# Minibinder variants against a DUF7665 protein

The target is a DUF7665 domain-containing protein from Betaproteobacteria.

Target sequence: MMRDKEALDTHLCSGRFLAGAAKCRWRLVQVQWPLVYIEVGARDGRRFTLRFECTGYPEAAPSATLWDSGSQQQLPAALWPRGGRVSQVFNPGWKGGAALYLPCDRESIPGHSNWLTEHPWLIWNPSRGLLQYIEAVCEVLQSHELAYEVA

Starting binder sequence: GSSGSSPFPTRAEVEEIKAILRRLIRRYLRENGRVPEDPEDIAELVKAEAKDKYGDSVYSLYDEVLAEVLAE

All structures and outcomes here are computed predictions rather than measurements, and real binding may differ.

## 1. Binder positions 5 and 39

The starting binder, as the current lead, receives threonine in place of Ser5 and aspartate in place of Pro39. Ser5 grazes target Gln88 from a loop, and Pro39, in helix 2, rests against target Arg16.

The variant is predicted to bind more weakly and is dropped. Its placement on the target is uncertain. Losing the rigid proline may loosen the start of the helix, but the substitutions cannot be judged separately.

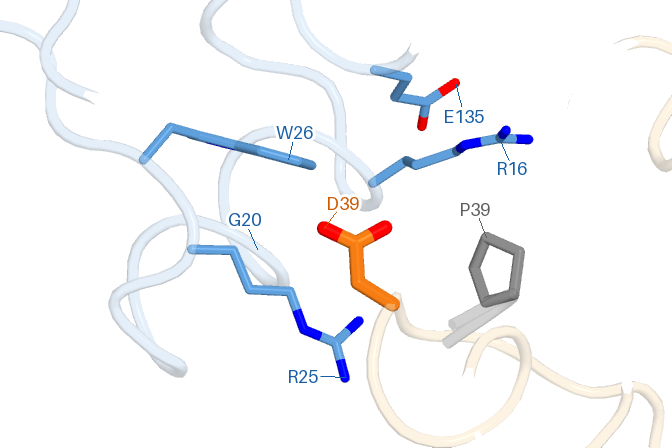
Aspartate (orange) in place of Pro39 (gray), overlaid on the earlier pose, with target residues including Arg16 and Arg25 in blue. The close-ups each come from a single predicted structure, whose polar contacts are dashed; the description keeps to bonds found in a majority of the models.

## 2. Binder position 63

Glutamine goes in place of Asp63, a helix 3 residue that forms salt bridges with target Arg16 and Arg128.

Predicted binding is weaker, so Asp63 stays. No reliable arrangement of the complex emerges. Glutamine can hydrogen-bond, but it lacks the negative charge that probably suits these arginines.

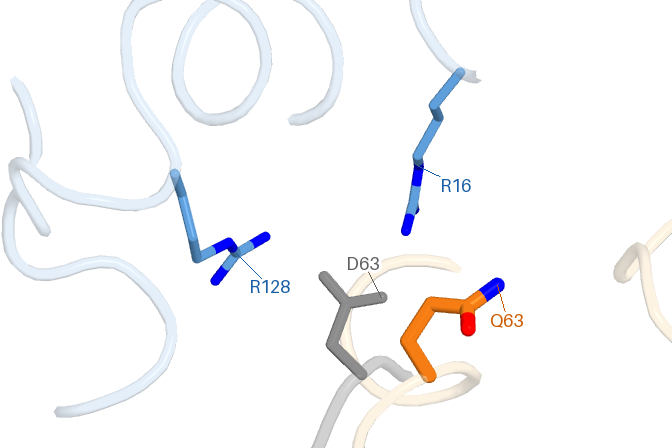
Glutamine in place of Asp63, with target Arg16 and Arg128.

## 3. Binder position 63

This variant has tyrosine in place of Asp63, again changing the partner of target Arg16 and Arg128.

The substitution is predicted to destabilize the complex and is set aside. The binder's position is unresolved, but with both an amide and an aromatic ring falling short, lost charge is the simplest shared explanation.

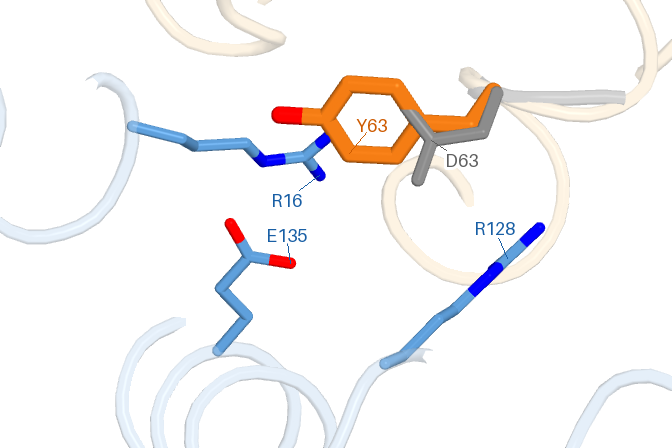
Tyrosine in place of Asp63, overlaid on the earlier pose beside target Arg16, Arg128 and Glu135.

## 4. Binder position 47

Helix 2 takes arginine in place of Lys47, which has no lasting contact with the target.

Predicted binding is much stronger, and this variant becomes the current lead. Arg47 makes no lasting contact either. Elsewhere, binder Asp41 and Asp56 gain salt bridges to target Lys23 and Arg85, respectively, and the backbone of binder Ser57 hydrogen-bonds to target Glu139. The effect may be indirect, since the arginine's own contacts do not explain it.

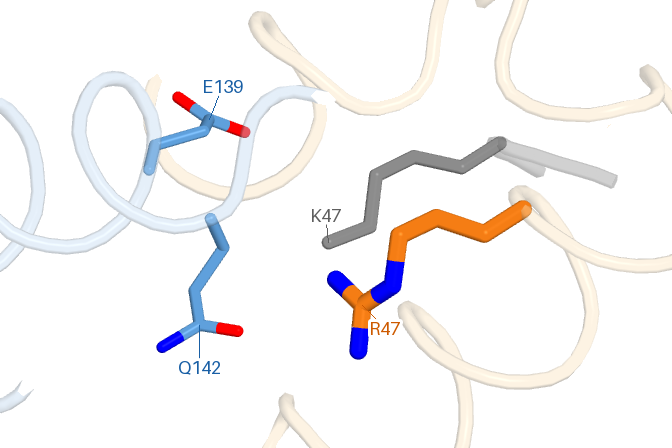
Arginine in place of Lys47, with target Glu139 and Gln142.

## 5. Binder positions 38 and 59

The substitutions are asparagine in place of Asp38 and phenylalanine in place of Tyr59. Loop residue Asp38 touches target Ala19 and pairs with Lys23 and Arg25. Binder Tyr59, in helix 3, hydrogen-bonds to target Arg25 and lies against Glu135 and Glu139.

The variant is predicted to bind far more weakly and is discarded. It cannot be placed reliably. Removing a charge and a hydroxyl that both engage target Arg25 may be responsible, in unknown shares.

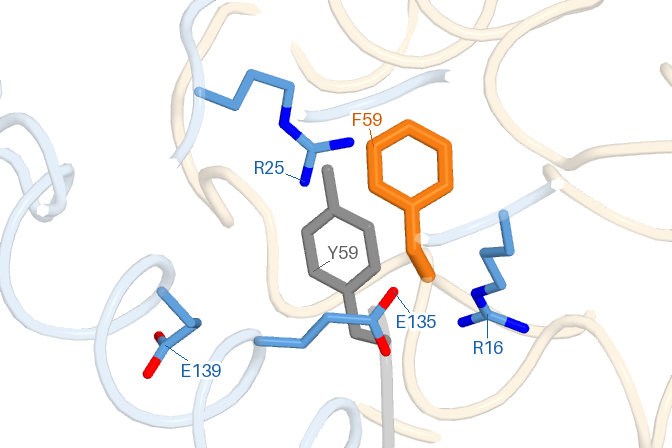
Phenylalanine in place of Tyr59, with target Arg16, Arg25, Glu135 and Glu139.

## 6. Binder position 61

Arginine goes in place of Leu61, which leans on target Trp121 from helix 3.

This is predicted to destabilize the complex greatly, and the current lead stands. The model settles on no dependable binding geometry. A long, charged side chain is probably a poor replacement for a compact hydrophobic contact with the indole ring.

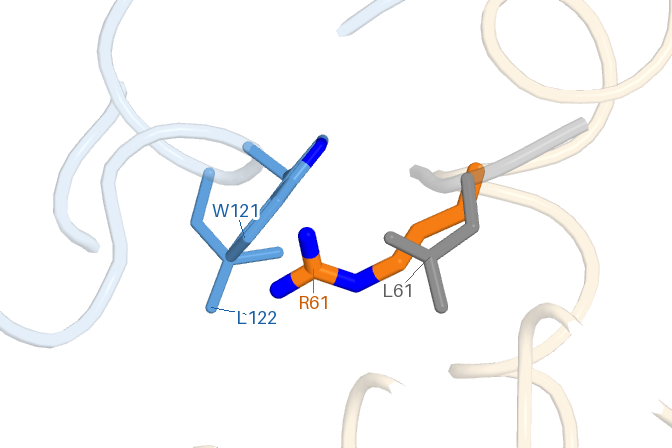
Arginine in place of Leu61, overlaid on the earlier pose near target Trp121 and Leu122.

## 7. Binder positions 4 and 52

Two loops change, with leucine in place of Gly4 and serine in place of Asp52. Gly4 has no regular partner, while Asp52 touches and hydrogen-bonds to target His144.

Predicted binding is weaker, and neither substitution is kept. Neither new residue holds a target contact. The backbones of binder Ser57 and Val58 lose their hydrogen bonds to target Glu139, although binder Ser60 gains one. That rearrangement or the lost histidine contact could account for the decline.

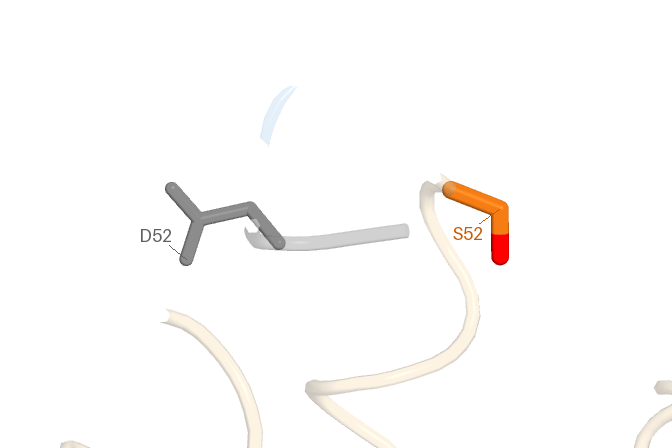
Serine in place of Asp52, with the old binder overlaid on the new pose and no target residue near enough to draw.

## 8. Binder positions 40 and 61

This variant carries glycine in place of Glu40 and valine in place of Leu61. Glu40, in helix 2, forms a salt bridge with target Arg25, and Leu61 contacts target Trp121.

The pair is predicted to stabilize the complex, and both enter the current lead. Val61 keeps the tryptophan contact. Gly40 only brushes target Arg25, which now pairs with binder Asp41. Binder Arg11 reaches target Trp121 and binder Arg47 reaches target Gln142, while salt bridges to target Arg85 and Arg128 disappear. Asp41 may compensate for the missing glutamate, but neither substitution can be credited alone.

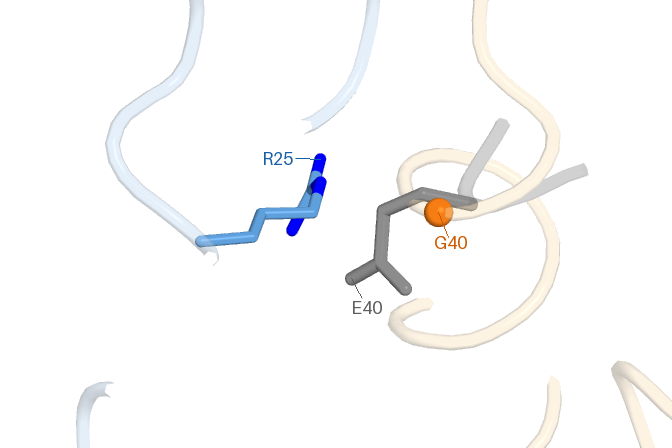
Glycine in place of Glu40, with target Arg25.

## 9. Binder position 8

The N-terminal loop takes leucine in place of Phe8, whose ring nestles among target Tyr101, Leu102, Pro103, Trp115, His119 and Leu122.

Predicted binding is much weaker, so Phe8 remains. The variant has no well-defined bound position. Leucine is still hydrophobic, which suggests that this aromatic-rich pocket also needs the size or flat shape of a ring.

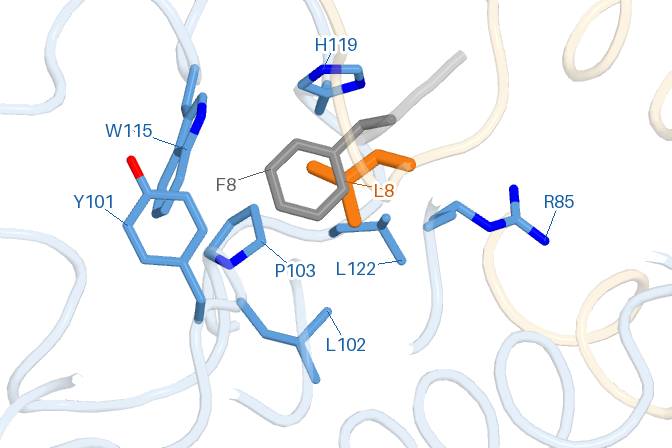
Leucine in place of Phe8, with target residues including Tyr101, Trp115, His119 and Leu122.

## 10. Binder positions 52 and 55

The loop before helix 3 receives asparagine in place of Asp52 and aspartate in place of Gly55. In the current lead, Asp52 touches target Glu145 and bonds through its backbone to target Arg85. Gly55 skims target Arg85 and Glu139.

Predicted binding is essentially unchanged, and the variant is not adopted. Asn52 contacts target His144, and Asp55 hydrogen-bonds to target Arg85, Ser143 and His144. Binder Arg47 and Lys53 lose contacts, however. Those losses, or the cost of stripping water from polar groups, may cancel the gains.

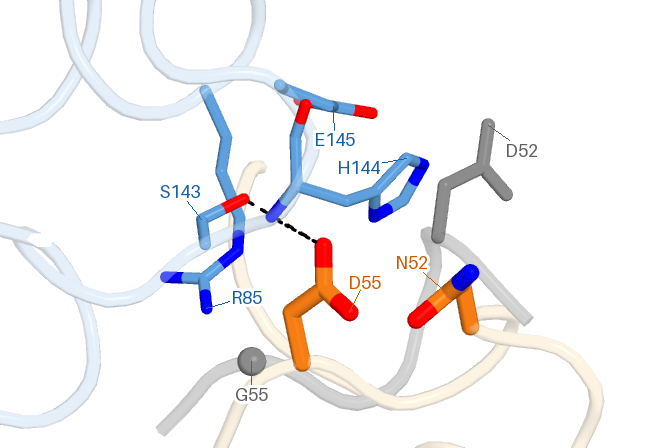
Aspartate in place of Gly55 and asparagine in place of Asp52, with target Arg85, Ser143, His144 and Glu145.

## 11. Binder positions 38 and 58

Serine goes in place of Asp38, the partner of target Lys23 and Arg25, and methionine in place of Val58, whose backbone in helix 3 hydrogen-bonds to target Glu139.

The variant is predicted to bind much more weakly and is dropped. Ser38 makes only glancing contact with target Ala19 and Arg25, as does Met58 with target Glu139. Binder Ser57 also loses its bond to that glutamate. Weakening two polar patches together probably explains the size of the decline.

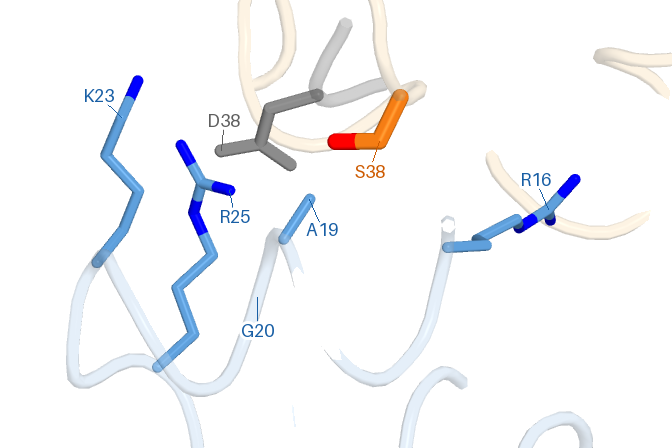
Serine in place of Asp38, with target residues including Ala19, Lys23 and Arg25.

## 12. Binder positions 61 and 62

Helix 3 takes phenylalanine in place of Val61 and tryptophan in place of Tyr62. Val61 sits against target Trp121, while Tyr62 hardly reaches target Arg16.

Together they are predicted to destabilize the complex severely, and neither is retained. Phe61 contacts target Trp121 and Trp62 contacts target Arg16, but binder Ser6 loses its bond to target His119, and binder Arg11 lets go of target Thr117 and Trp121. The extra bulk may push neighboring parts of the interface apart.

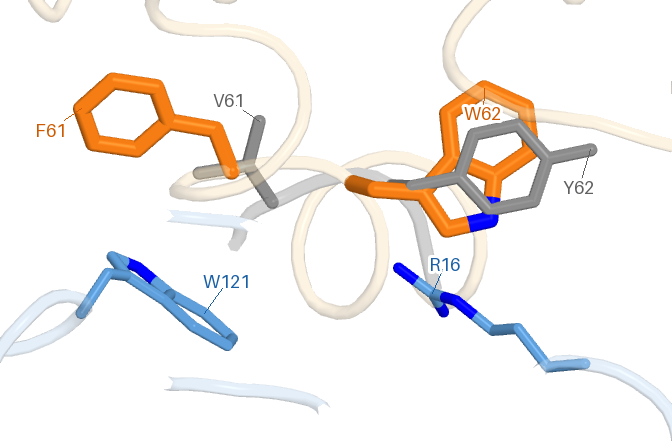
Phenylalanine in place of Val61 and tryptophan in place of Tyr62, with target Arg16 and Trp121.

## 13. Binder position 47

This variant has glutamine in place of Arg47, which now rests on target Gln142.

Predicted binding is about the same, and the current lead keeps arginine. Gln47 lightly touches target Glu139 and Gln142 through His144. Binder Asp52 gains a salt bridge to target Arg85, while binder Ser6, Lys53 and Tyr59 lose contacts. Since neutral glutamine serves here and lysine fares worse than arginine in variant 4's comparison, positive charge alone seems not to be the benefit.

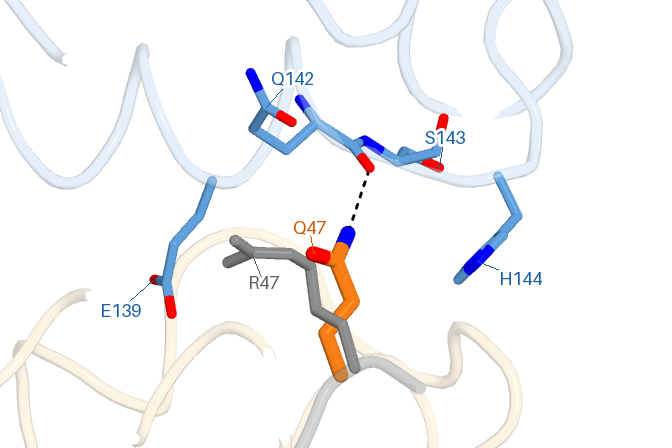
Glutamine in place of Arg47, with target Glu139, Gln142, Ser143 and His144.

## 14. Binder position 59

Asparagine goes in place of Tyr59, which lies across target Trp26, Glu135 and Glu139 and makes backbone hydrogen bonds to target Arg16 and Glu139.

The variant is predicted to bind more weakly, so Tyr59 stays. Asn59 still touches both target glutamates, hydrogen-bonding to Glu139 and the backbone of Glu135, but it does not reach target Trp26. These polar bonds apparently fail to replace the broad surface of the ring.

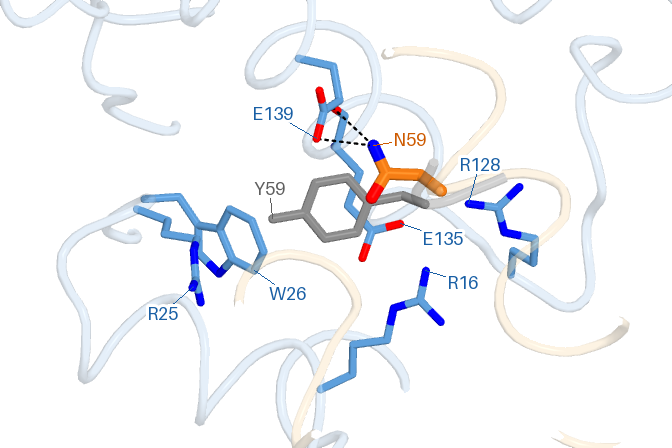
Asparagine in place of Tyr59, with target residues including Trp26, Glu135 and Glu139.

## 15. Binder positions 11 and 60

The substitutions are aspartate in place of Arg11, in helix 1, and threonine in place of Ser60, in helix 3. Both original residues contact target Trp121, and Arg11 also hydrogen-bonds to the backbone of target Thr117.

Predicted binding is far weaker, leaving the current lead unchanged. Thr60 touches target Trp121 and Leu122, but Asp11 finds no stable partner, and binder Ser6 and Pro9 lose their bonds to target His119. Loss of arginine's reach is a plausible cause, though threonine may contribute.

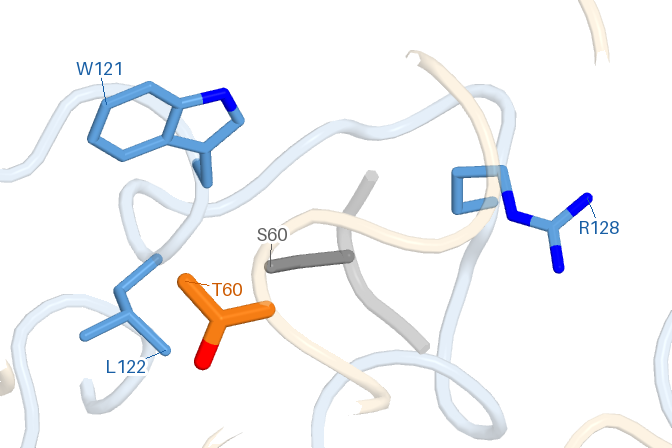
Threonine in place of Ser60, with target Trp121, Leu122 and Arg128.

## 16. Binder positions 11 and 38

This variant combines methionine in place of Arg11 with proline in place of Asp38. Arg11 engages target Thr117 and Trp121, and Asp38 pairs with target Lys23 and Arg25.

The combination is predicted to destabilize the complex greatly and is discarded. Its bound arrangement is too uncertain to show contacts. Neither nonpolar replacement can supply the original side chain's hydrogen bonds or salt bridges, so either could be at fault.

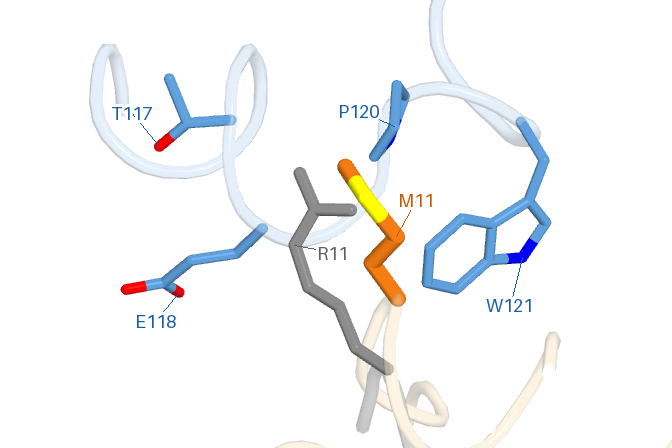
Methionine in place of Arg11, with target Thr117, Glu118, Pro120 and Trp121.

## 17. Binder positions 40 and 47

Glutamate in place of Gly40 and lysine in place of Arg47 restore two starting residues. Gly40 just grazes target Arg25, and Arg47 contacts target Gln142.

The variant is predicted to bind far more weakly and is not kept. Glu40 forms salt bridges with target Lys23 and Arg25, but binder Asp41 loses its bridge to that arginine, and Lys47 has no persistent contact. The neighboring acids may compete for one partner, and the comparison in variant 4 suggests that lysine carries part of the cost.

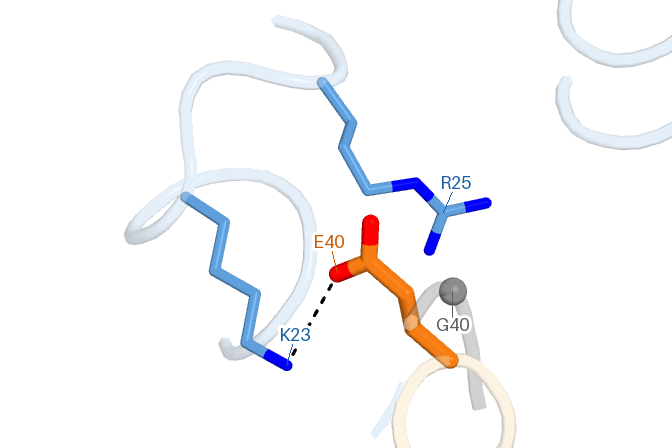
Glutamate in place of Gly40, with target Lys23 and Arg25.

## 18. Binder positions 8 and 56

Glutamine goes in place of Phe8, which occupies the pocket around target Tyr101 and Trp115, and lysine in place of Asp56, a loop residue touching target Val140.

Predicted binding is much weaker, and both are dropped. The model cannot seat the binder with confidence. Losing the ring would fit the leucine result in variant 9, while lysine may add repulsion near target Arg85.

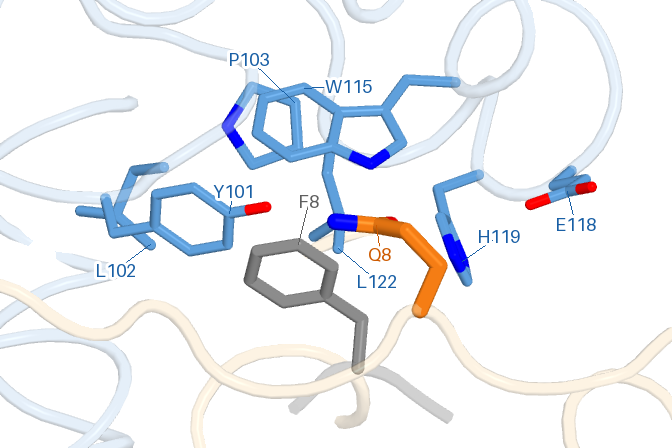
Glutamine in place of Phe8, overlaid on the earlier pose among target residues including Tyr101, Trp115 and His119.

## 19. Binder positions 55 and 57

The loop before helix 3 takes arginine in place of Gly55 and alanine in place of Ser57. Gly55 lightly contacts target Arg85 and Glu139, and the Ser57 backbone hydrogen-bonds to that glutamate.

The variant is predicted to bind more tightly and becomes the current lead. Ala57 keeps the backbone bond, and binder Asp56 regains its salt bridge to target Arg85 and settles against target Glu139. Yet this brings two acids together, and Arg55 lies near the similarly charged target Arg85, so the contacts explain the gain only partly. Replacing a flexible glycine may steady the loop, but neither substitution is tested alone.

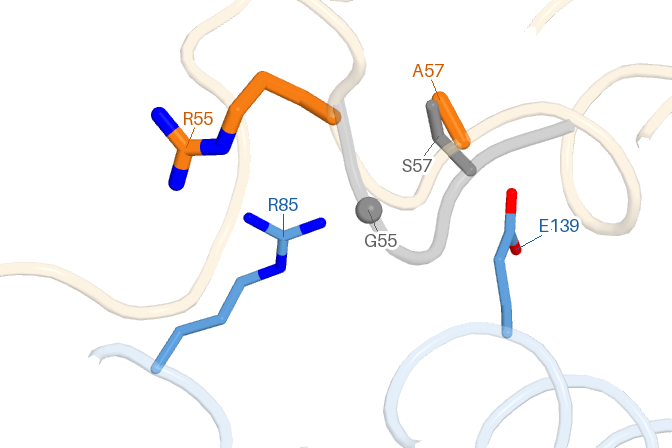
Alanine in place of Ser57 and arginine in place of Gly55, with target Arg85 and Glu139.

## The final design and what the target favors

Variant 19 is the best design overall and is predicted to bind much more tightly than the start, with a confidently modelled interface. It carries forward Gly40, Arg47, Arg55, Ala57 and Val61.

Final binder sequence: GSSGSSPFPTRAEVEEIKAILRRLIRRYLRENGRVPEDPGDIAELVRAEAKDKYRDAVYSVYDEVLAEVLAE

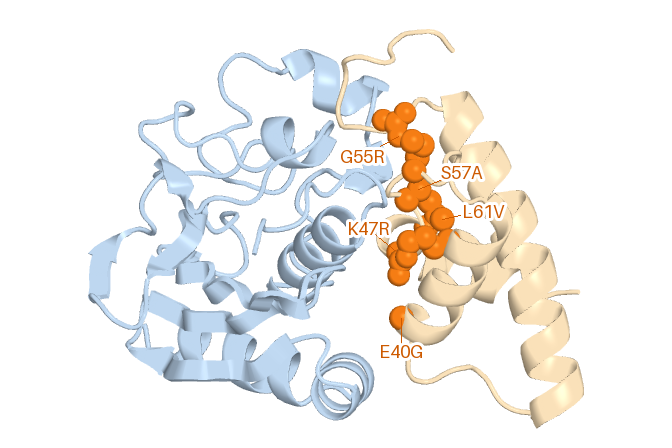
The whole final complex, with the target pale blue, the binder pale orange and side chains that differ from the start as orange spheres.

The predictions favor an aromatic ring at binder position 8, filling the pocket around target Tyr101 and Trp115. Beside it, target Trp121 appears to suit a modest aliphatic side chain at binder position 61, with binder Arg11, Val14 and Ser60 alongside. At binder position 59, tyrosine is favored against target Glu135 and Glu139.

The target's basic surface favors well-placed acids: binder Asp63 facing target Arg16, and binder Asp38 and Asp41 facing target Lys23 and Arg25, although Asp38 is only ever changed together with another residue. The preferred designs also offer backbone hydrogen bonds from binder positions 57 and 58 to target Glu139, and carry arginine at position 47, where glutamine does about as well.

The predictions argue against removing the ring at binder position 8 or 59, neutralizing position 63, or placing lysine at 47 or arginine at 61. Paired substitutions also caution against replacing Arg11 or Asp38 and against enlarging positions 61 and 62 together. Extra contacts at one site do not ensure stronger predicted binding when established ones are lost elsewhere.